# An antibody Fv against ribonuclease P protein component

Target, ribonuclease P protein component from Bacteria candidate phyla: MSFKKKPPTSPDVNRAIKRGVKHGNNCFAVFAVPCSDTNSLKPRLFTATISKKFIKKSVDRNLLKRRVRGIFAKNSALFEGKDVVVMARSGSSGLKTFKETEETLLSLFKLYGKTK

Starting Fv, numbered sequentially along each chain: VH: EVQLQESGPSLVKPSQTLSLTCSVTGDSITFNEWSWIRKFPGNKLEYMGYIEIFGYTYYHPSLKSRISITRDTSKNQYYLQLNSVTTEDTATYYCARGMLDYWGQGTSVTVSS VL: DIVLTQSPATLSVTPGDSVSLSCRASQSVINNLHWYQQKSHESPRLLIKYASILESGIPSRFSGSGSGTDFTLSINSVETEDFGMYFCQQGLRRPNTFGGGTKLEIK

Here is the predicted structure of the unmutated complex.
């Protein structure tokens, strides 16, 4: 009996992970790559599937995704013309409040905007 | 229960490559993050790097030219390779899970002629 | 690199004493500061994650506090099994770093 492979991720997620500018801490990994749609300046956010090993309850995984989306929306000017992947790492399970999540994720987002 | 076990040589000559294996039971290496840490004589700990669930790695900048962390999901093992070792690489090497919540027992490695 | 400075380097106590160990970061780590215990001839053991969250299976006499740059590990009524090394570790900024440790020893 063979072990089942991890579900495939979208081509845009794979491209960002392989080719994107990357930053991370123990809670998040962030990847940003120029949008595949060259006619759009609107940034796109992809949140990778959050491992059940990191955050067991789906309500908690969905809350984190919602917080990440909200934080991205407030800071989307940093990512004009970019496809952005935010991946939760094992440390994200310790982020209890929106403020903790925001400060931790912004510590990475700011690195993309330093030269602009 | 998650258990990690380091294996590899205890003695390596300068300029050779240090290769260590971490065998994991009680968890799948494919769906978690896995680290290598070393403790120098004098109790200084250094976080060497990790491999994450998509297979991308992070390495300490001082090691980046010499270090490789890889995995074999069919064996539930991951590996450390450290090239061109010197006596300054003498340490106890630990494998550990993502948040460093589970550690192996450690393996003592001496680099000496 | 974020430097974590632990003090004191050595703390000598009698079982039953209550103690506090300090970890100071050279720049803010928010709450991304974790505490480990390492007894002689053992691997490190996670005690406290995110400054104040007690790891499962760790006795309640251990507690952590602080945020930003100043963090404290407290042990109420030290037991003989508590003697050993204590390390703090930050995970907010790469490279991840450890403090130099505090040795808790019997007086």
């Amino acid at each position: 009996m063979s072990f089942k492979k991890k579900p495939p991720t979208s081509p845009d997620v794979n491209r960002a992970i392989k080719r994107g500018v990357k930053h991370g801490n123990n809670c998040f990994a962030v990847f940003a790559v120029p949008c595949s749609d060259t006619n759009s300046l609107k940034p796109r956010l992809f949140t990778a599937t959050i491992s059940k090993k990191f955050i067991k309850k789906s309500v908690d995984r969905n809350l984190l995704k919602r917080r990440v989306r909200g934080i991205f929306a407030k800071n989307s000017a940093l990512f004009e013309g970019k496809d952005v992947v935010v991946m939760a790492r094992s440390g994200s399970s310790g982020l209890k409040t929106f403020k903790e999540t925001e400060e931790t994720l912004l510590s990475l987002f700011k690195l993309y905007g330093k030269t602009k | 229960e998650v258990q990690l076990q380091e294996s590899g040589p205890s003695l390596v000559k300068p300029s050779q490559t240090l290769s260590l294996t971490c065998s994991v039971t009680g968890d799948s290496i494919t769906f978690n993050e896995w680290s290598w840490i070393r403790k120098f004589p004098g109790n200084k700990l250094e976080y060497m790097g990790y491999i994450e669930i998509f297979g991308y790695t992070y390495y300490h900048p001082s090691l980046k030219s010499r270090i490789s962390i890889t995995r074999d999901t069919s064996k539930n093992q991951y590996y450390l390779q450290l090239n061109s070792v010197t006596t300054e690489d003498t340490a106890t090497y630990y494998c550990a899970r993502g948040m460093l919540d589970y550690w192996g027992q450690g393996t003592s490695v001496t680099v000496s002629s | 690199d974020i430097v974590l400075t632990q003090s004191p380097a050595t703390l000598s106590v009698t079982p039953g004493d209550s103690v506090s160990l300090s970890c100071r970061a050279s720049q803010s780590v928010i709450n991304n500061l974790h505490w480990y215990q390492q007894k002689s001839h053992e691997s490190p053991r996670l005690l406290i994650k995110y400054a104040s969250i007690l790891e499962s299976g760790i006795p309640s006499r251990f507690s952590g506090s602080g945020s930003g740059t100043d963090f404290t590990l407290s042990i109420n009524s030290v037991e003989t099994e508590d003697f050993g090394m204590y390390f703090c570790q930050q995970g907010l900024r790469r490279p991840n770093t450890f403090g130099g440790g505090t040795k808790l020893e019997i007086k």

All structures and binding changes here are computed predictions, not measurements.

## CDR-L2 and CDR-H1

Trial 1 makes L:I53→T in CDR-L2, which is predicted to leave binding as it is. (H: and L: mark the binder's heavy and light chains; unprefixed residues are the target's.) The isoleucine only grazes K96, whereas the threonine hydrogen-bonds to it, and H:M99 gains contact with N26. A bond to a flexible lysine may be worth little more than the bonds to water it replaces. The starting design remains the parent.

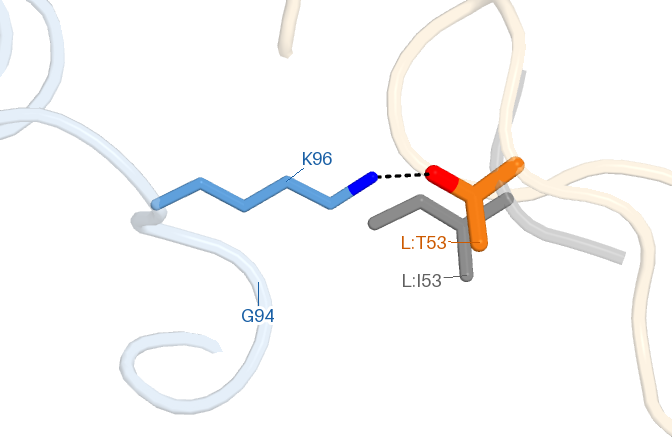
L:I53→T near G94 and K96, with the old side chain gray, the new one orange and target residues blue. Only one of the repeated predictions is pictured each time, with dashes for its possible hydrogen bonds; some don't hold up in repeat predictions, and the text doesn't count them.

In trial 2, H:F31→W in CDR-H1 is beneficial for predicted binding. The phenylalanine only brushes S51, K53 and F54. The tryptophan lies against K5, P7, T49, S51 and K53 and makes a backbone hydrogen bond with S51, while H:F54 gains contact with P7. The larger ring probably reaches proline and lysine carbon surfaces that phenylalanine leaves uncovered. This variant becomes the parent.

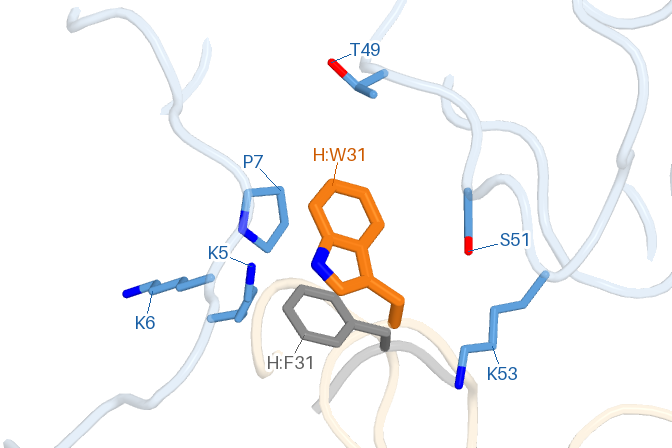
H:F31→W with target residues K5, K6, P7, T49, S51 and K53.

## Around target N26, R89 and K22

Trial 3 applies L:G91→S in CDR-L3 and yields a much looser binder in the model. The glycine forms a backbone-to-backbone hydrogen bond with N26. With serine, the model cannot place the binder reliably, so there are no new contacts to interpret. Such a close approach of backbones may leave no room for a side chain, or may need a conformation that suits glycine. The parent keeps L:G91.

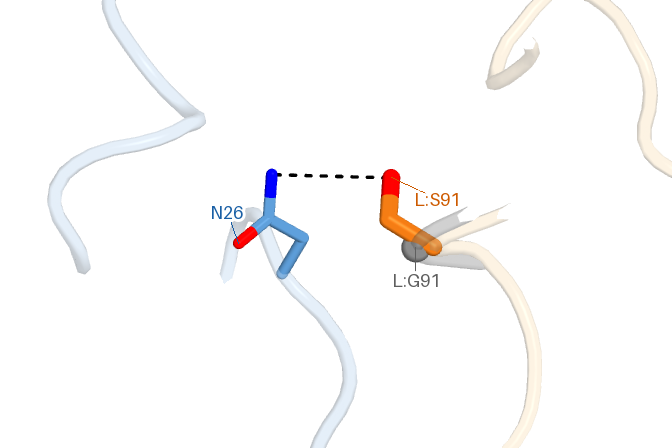
L:G91→S with target residue N26.

In trial 4, predicted affinity after H:E33→S stands far below the parent's. This CDR-H1 glutamate rests against F54, R89 and S90, forms a salt bridge with R89, and hydrogen-bonds to both the backbone and side chain of S90. The serine variant finds no dependable binding mode. Short and uncharged, serine probably cannot reach across these partners. The change is dropped.

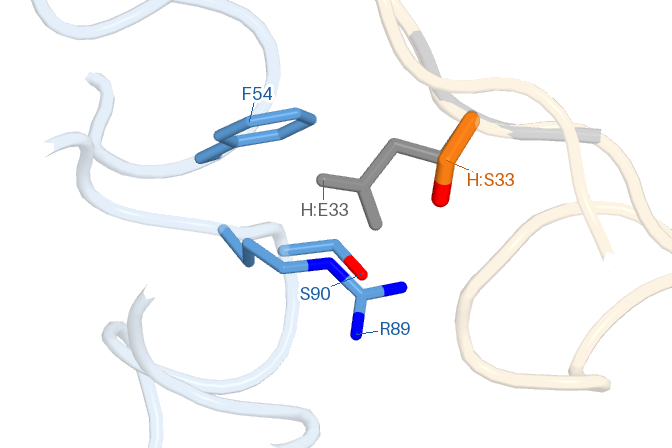
H:E33→S, laid onto the parent's pose, with target residues F54, R89 and S90.

Trial 5, H:Y56→R in CDR-H2, weakens predicted binding. The tyrosine hydrogen-bonds to K22 and lies against both K22 and the target's F31. Arginine keeps the F31 contact, touches I17 and hydrogen-bonds to the backbone of I17 and K18, but it also brings a positive charge close to K22. Repulsion and the lost bond to that lysine plausibly outweigh the new contacts. The tyrosine stays.

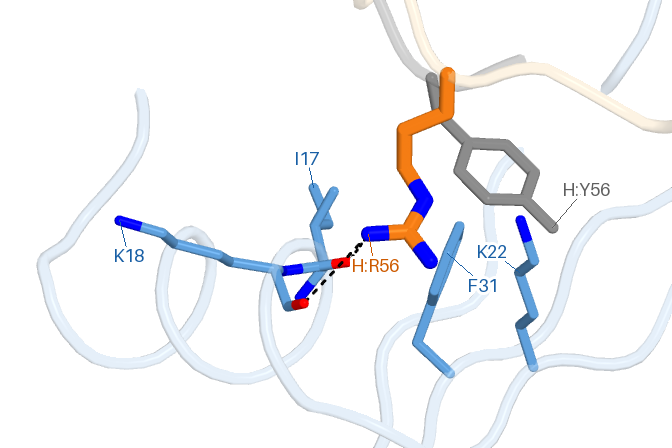
H:Y56→R with target residues I17, K18, K22 and F31.

## CDR-L3 and its neighbours

In trial 6, L:L92→F in CDR-L3 is neutral for predicted binding. The leucine skims N25, T104 and S107. Phenylalanine sits more fully against the helix at T104 and S107, and H:Y56 picks up contact with K18. There seems to be room for a ring here, but covering small polar residues may offer little hydrophobic gain. The parent is unchanged.

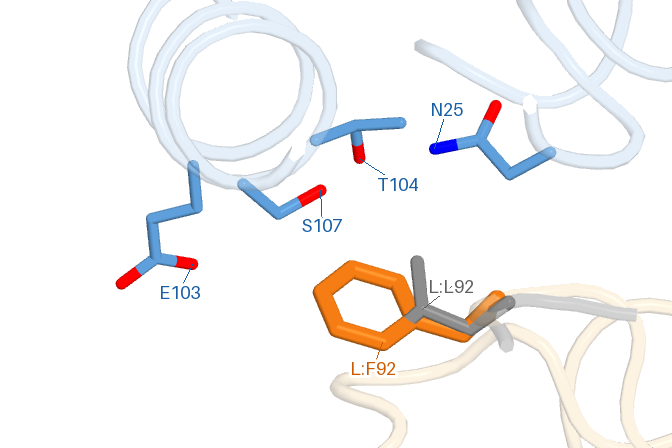
L:L92→F with target residues N25, E103, T104 and S107.

Trial 7 applies L:R94→L, also in CDR-L3, and yields a far looser binder by prediction. The arginine lies along G24 and hydrogen-bonds to its backbone, although it sits near the like charge of R89. With leucine the binder adopts a different pose, in which this position touches N26. Removing an apparent repulsion is not enough, perhaps because the bond to G24 helps fix the binder's orientation and a leucine side chain cannot make it. L:R94 is retained.

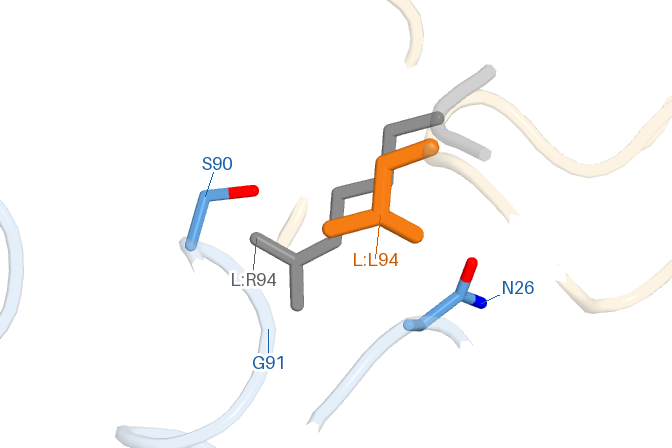
L:R94→L, with the parent laid onto the new pose, and target residues N26, S90 and G91.

## The R89–S90 segment and the E103 helix

In trial 8, computed affinity after H:E33→D falls well short of the parent's, by a large margin. Aspartate still forms a salt bridge with R89, but the pose changes, and the contact with F54 and both hydrogen bonds to S90 disappear. Together with the serine result, this suggests that charge alone is insufficient and that glutamate's extra methylene supplies necessary reach. The parent keeps glutamate.

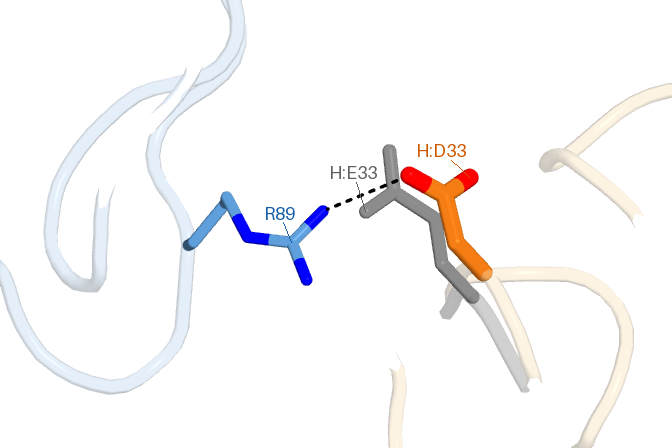
H:E33→D, with the parent laid onto the new pose, and target residue R89.

Trial 9, L:I30→D in CDR-L1, greatly weakens predicted binding. The isoleucine rests against E103, and with aspartate the model settles on no trustworthy pose. The likely cause is that a nonpolar contact gives way to a negative charge beside another negative charge. The change is discarded.

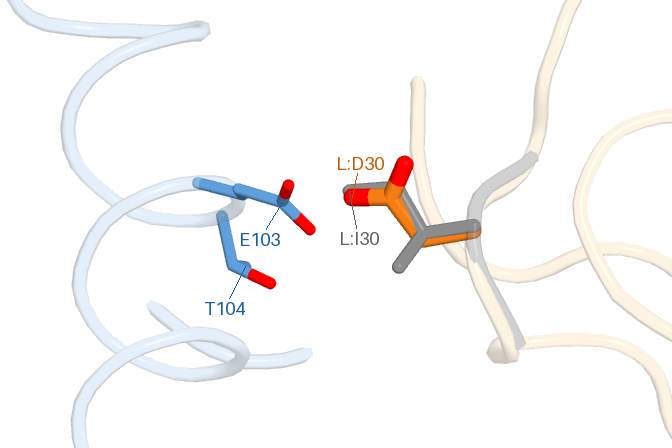
L:I30→D, laid onto the parent's pose, with target residues E103 and T104.

In trial 10, H:Y50→D in CDR-H2 is beneficial for modelled binding. The tyrosine lies against R89 and hydrogen-bonds to it, whereas aspartate forms a salt bridge. The surroundings adjust too: H:E52 gains a salt bridge to R89, H:E33 loses its own, and H:N32 and H:I53 gain contact with the target's F54. The smaller, charged side chain appears to let R89 sit between two CDR-H2 carboxylates. This variant, which also carries H:W31, becomes the parent.

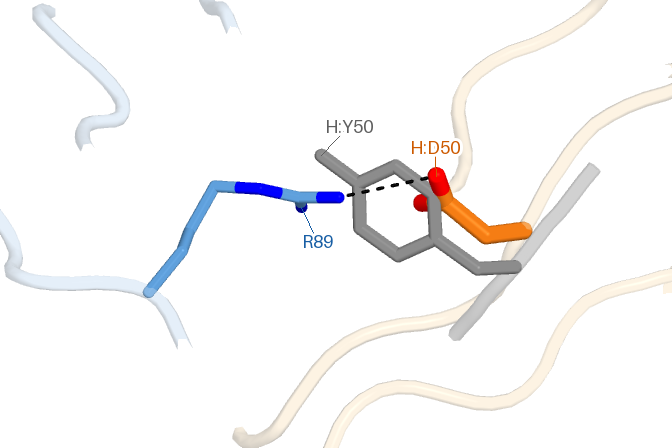
H:Y50→D with target residue R89.

Trial 11 applies H:E33→L and yields a much looser predicted binder. In this parent the glutamate no longer forms a salt bridge with R89, but it still touches F54, R89 and S90 and keeps both hydrogen bonds to S90. The leucine variant cannot be docked with any certainty. Leucine offers bulk without hydrogen-bond acceptors, so all three replacements point to a need for a polar tip at glutamate's reach. H:E33 stays.

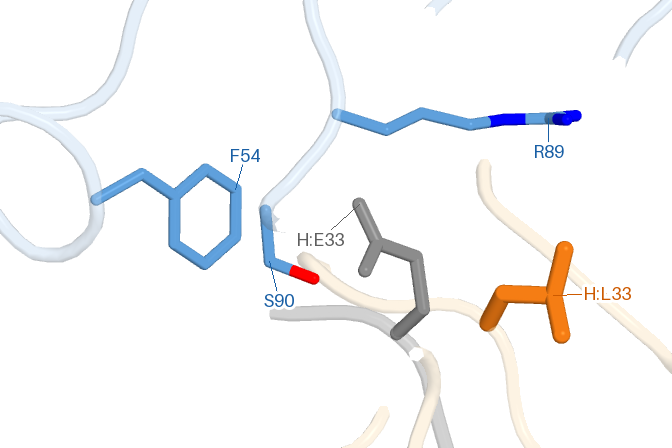
H:E33→L with target residues F54, R89 and S90.

## The target's N-terminal segment and E100

In trial 12, predicted affinity after H:W31→Y stands far below the parent's. The tryptophan now covers K5, K6 and P7 and retains the backbone hydrogen bond with S51. Tyrosine holds no consistent contact with the target, and the pose changes. As with the original phenylalanine, a single ring seems a poorer fit than the indole, though the contacts do not explain why the whole binder moves. Tryptophan is kept.

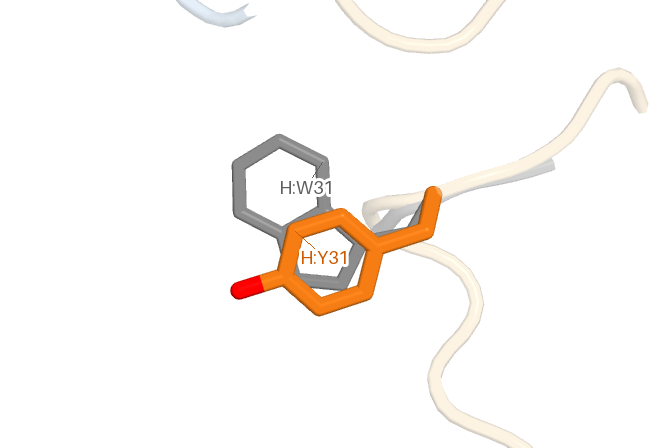
H:W31→Y, with the parent laid onto the new pose and no target residue close enough to be drawn.

Trial 13, H:F54→W in CDR-H2, sharply weakens predicted binding. The phenylalanine sits against P7 and M87, a nonpolar pair that suits its ring. With tryptophan, no reliable complex emerges. The space may be too tight for an indole, so the enlargement favored at H:31 does not transfer to this site. The parent keeps H:F54.

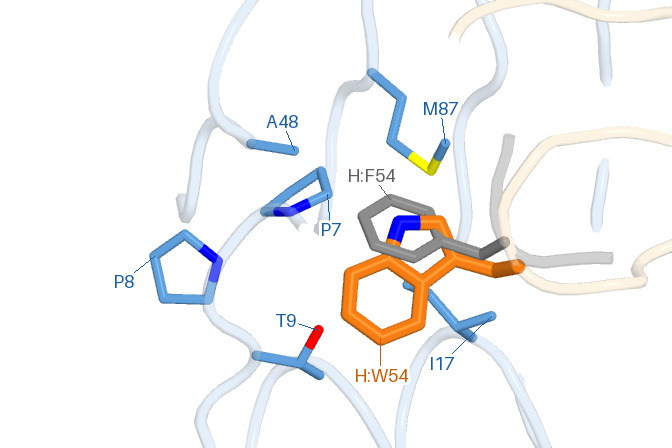
H:F54→W, laid onto the parent's pose, with target residues P7, P8, T9, I17, A48 and M87.

In trial 14, L:N31→Y in CDR-L1 is strongly detrimental to predicted binding. The asparagine hydrogen-bonds to E100, and the tyrosine variant leaves the binder's position uncertain. Tyrosine can also donate a hydrogen bond, but its hydroxyl sits much farther from the backbone, and the ring may crowd the helix. The change is not carried forward.

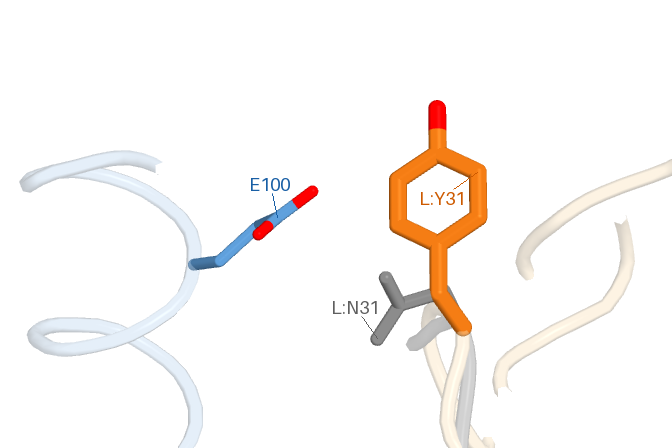
L:N31→Y, laid onto the parent's pose, with target residue E100.

## CDR-H2 and R89

Trial 15 applies H:E52→Q and yields a binder predicted to be about equivalent to the parent. The glutamate forms salt bridges with K22 and R89, while glutamine simply lies against R89. H:E33 recovers its salt bridge to R89 but sits less closely against S90, and the backbone hydrogen bonds from H:T57 to K22 and from H:M99 to S90 are lost. The recovered bridge may compensate, though the contacts alone do not explain why so many losses cost so little. The parent stays as it is.

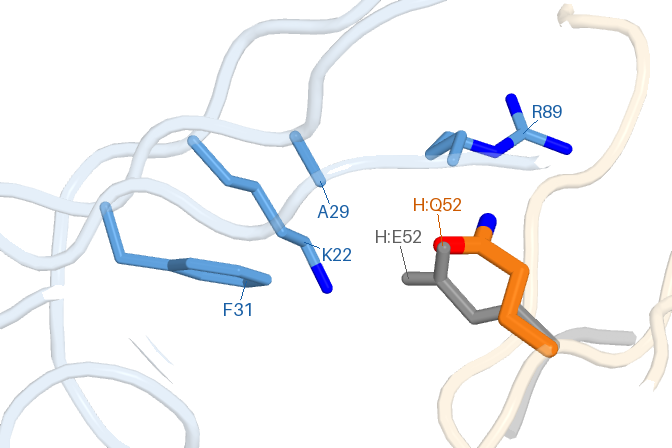
H:E52→Q with target residues K22, A29, F31 and R89.

In trial 16, modelled affinity after H:D50→N stands below the parent's. The aspartate's salt bridge with R89 gives way to a glancing contact. H:E33 again recovers its bridge to R89 and loosens against S90, and the backbone hydrogen bonds from H:W31 to S51 and from H:T57 to K22 are lost. Asparagine is nearly the same size as aspartate, which suggests that the advantage over tyrosine depends on charge and not just on a smaller side chain. H:D50 is kept.

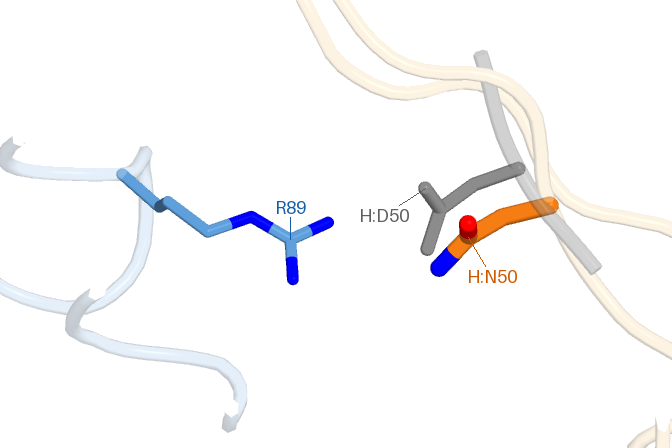
H:D50→N with target residue R89.

## What the target wants from a binder

The best design is the trial 10 variant, which carries H:F31→W and H:Y50→D and is predicted to bind better than the start, with a confidently modelled interface.

Final sequence: VH: EVQLQESGPSLVKPSQTLSLTCSVTGDSITWNEWSWIRKFPGNKLEYMGDIEIFGYTYYHPSLKSRISITRDTSKNQYYLQLNSVTTEDTATYYCARGMLDYWGQGTSVTVSS VL: DIVLTQSPATLSVTPGDSVSLSCRASQSVINNLHWYQQKSHESPRLLIKYASILESGIPSRFSGSGSGTDFTLSINSVETEDFGMYFCQQGLRRPNTFGGGTKLEIK

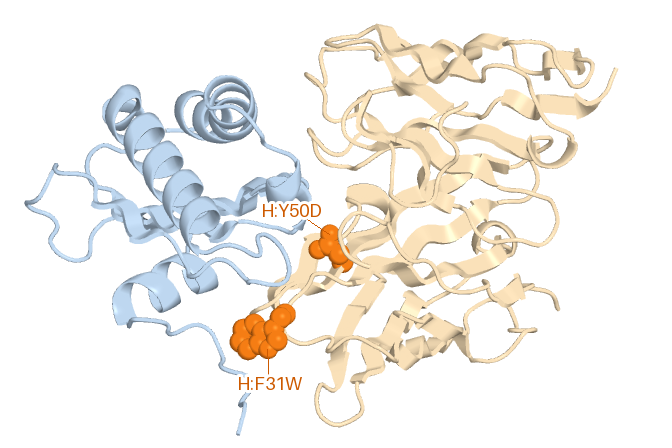
The final complex, with the target pale blue, the binder pale orange and the side chains that differ from the start shown as orange spheres.

The predictions favor acidic side chains around R89, each suited to its position. H:50 does best with aspartate, and H:33 needs glutamate, apparently for its reach to S90 and F54. The charge at H:52 is more dispensable, since glutamine does about as well.

The aromatic sites each favor a particular ring: tryptophan at H:31 over K5–P7, phenylalanine at H:54 against P7 and M87, and tyrosine at H:56 near I17 and the target's F31.

On the light chain, the predictions favor keeping L:G91 against N26, L:R94 bonded to the backbone of G24, the nonpolar L:I30 against E103, and the compact donor L:N31 at E100. L:53 and L:92 tolerate the changes tried, but their extra contacts bring no predicted gain.

The changes to avoid are a positive charge at H:56 beside K22, a negative charge at L:30 beside E103, added bulk at L:91, L:31 or H:54, and replacements that give up the hydrogen bonds to S90 or G24.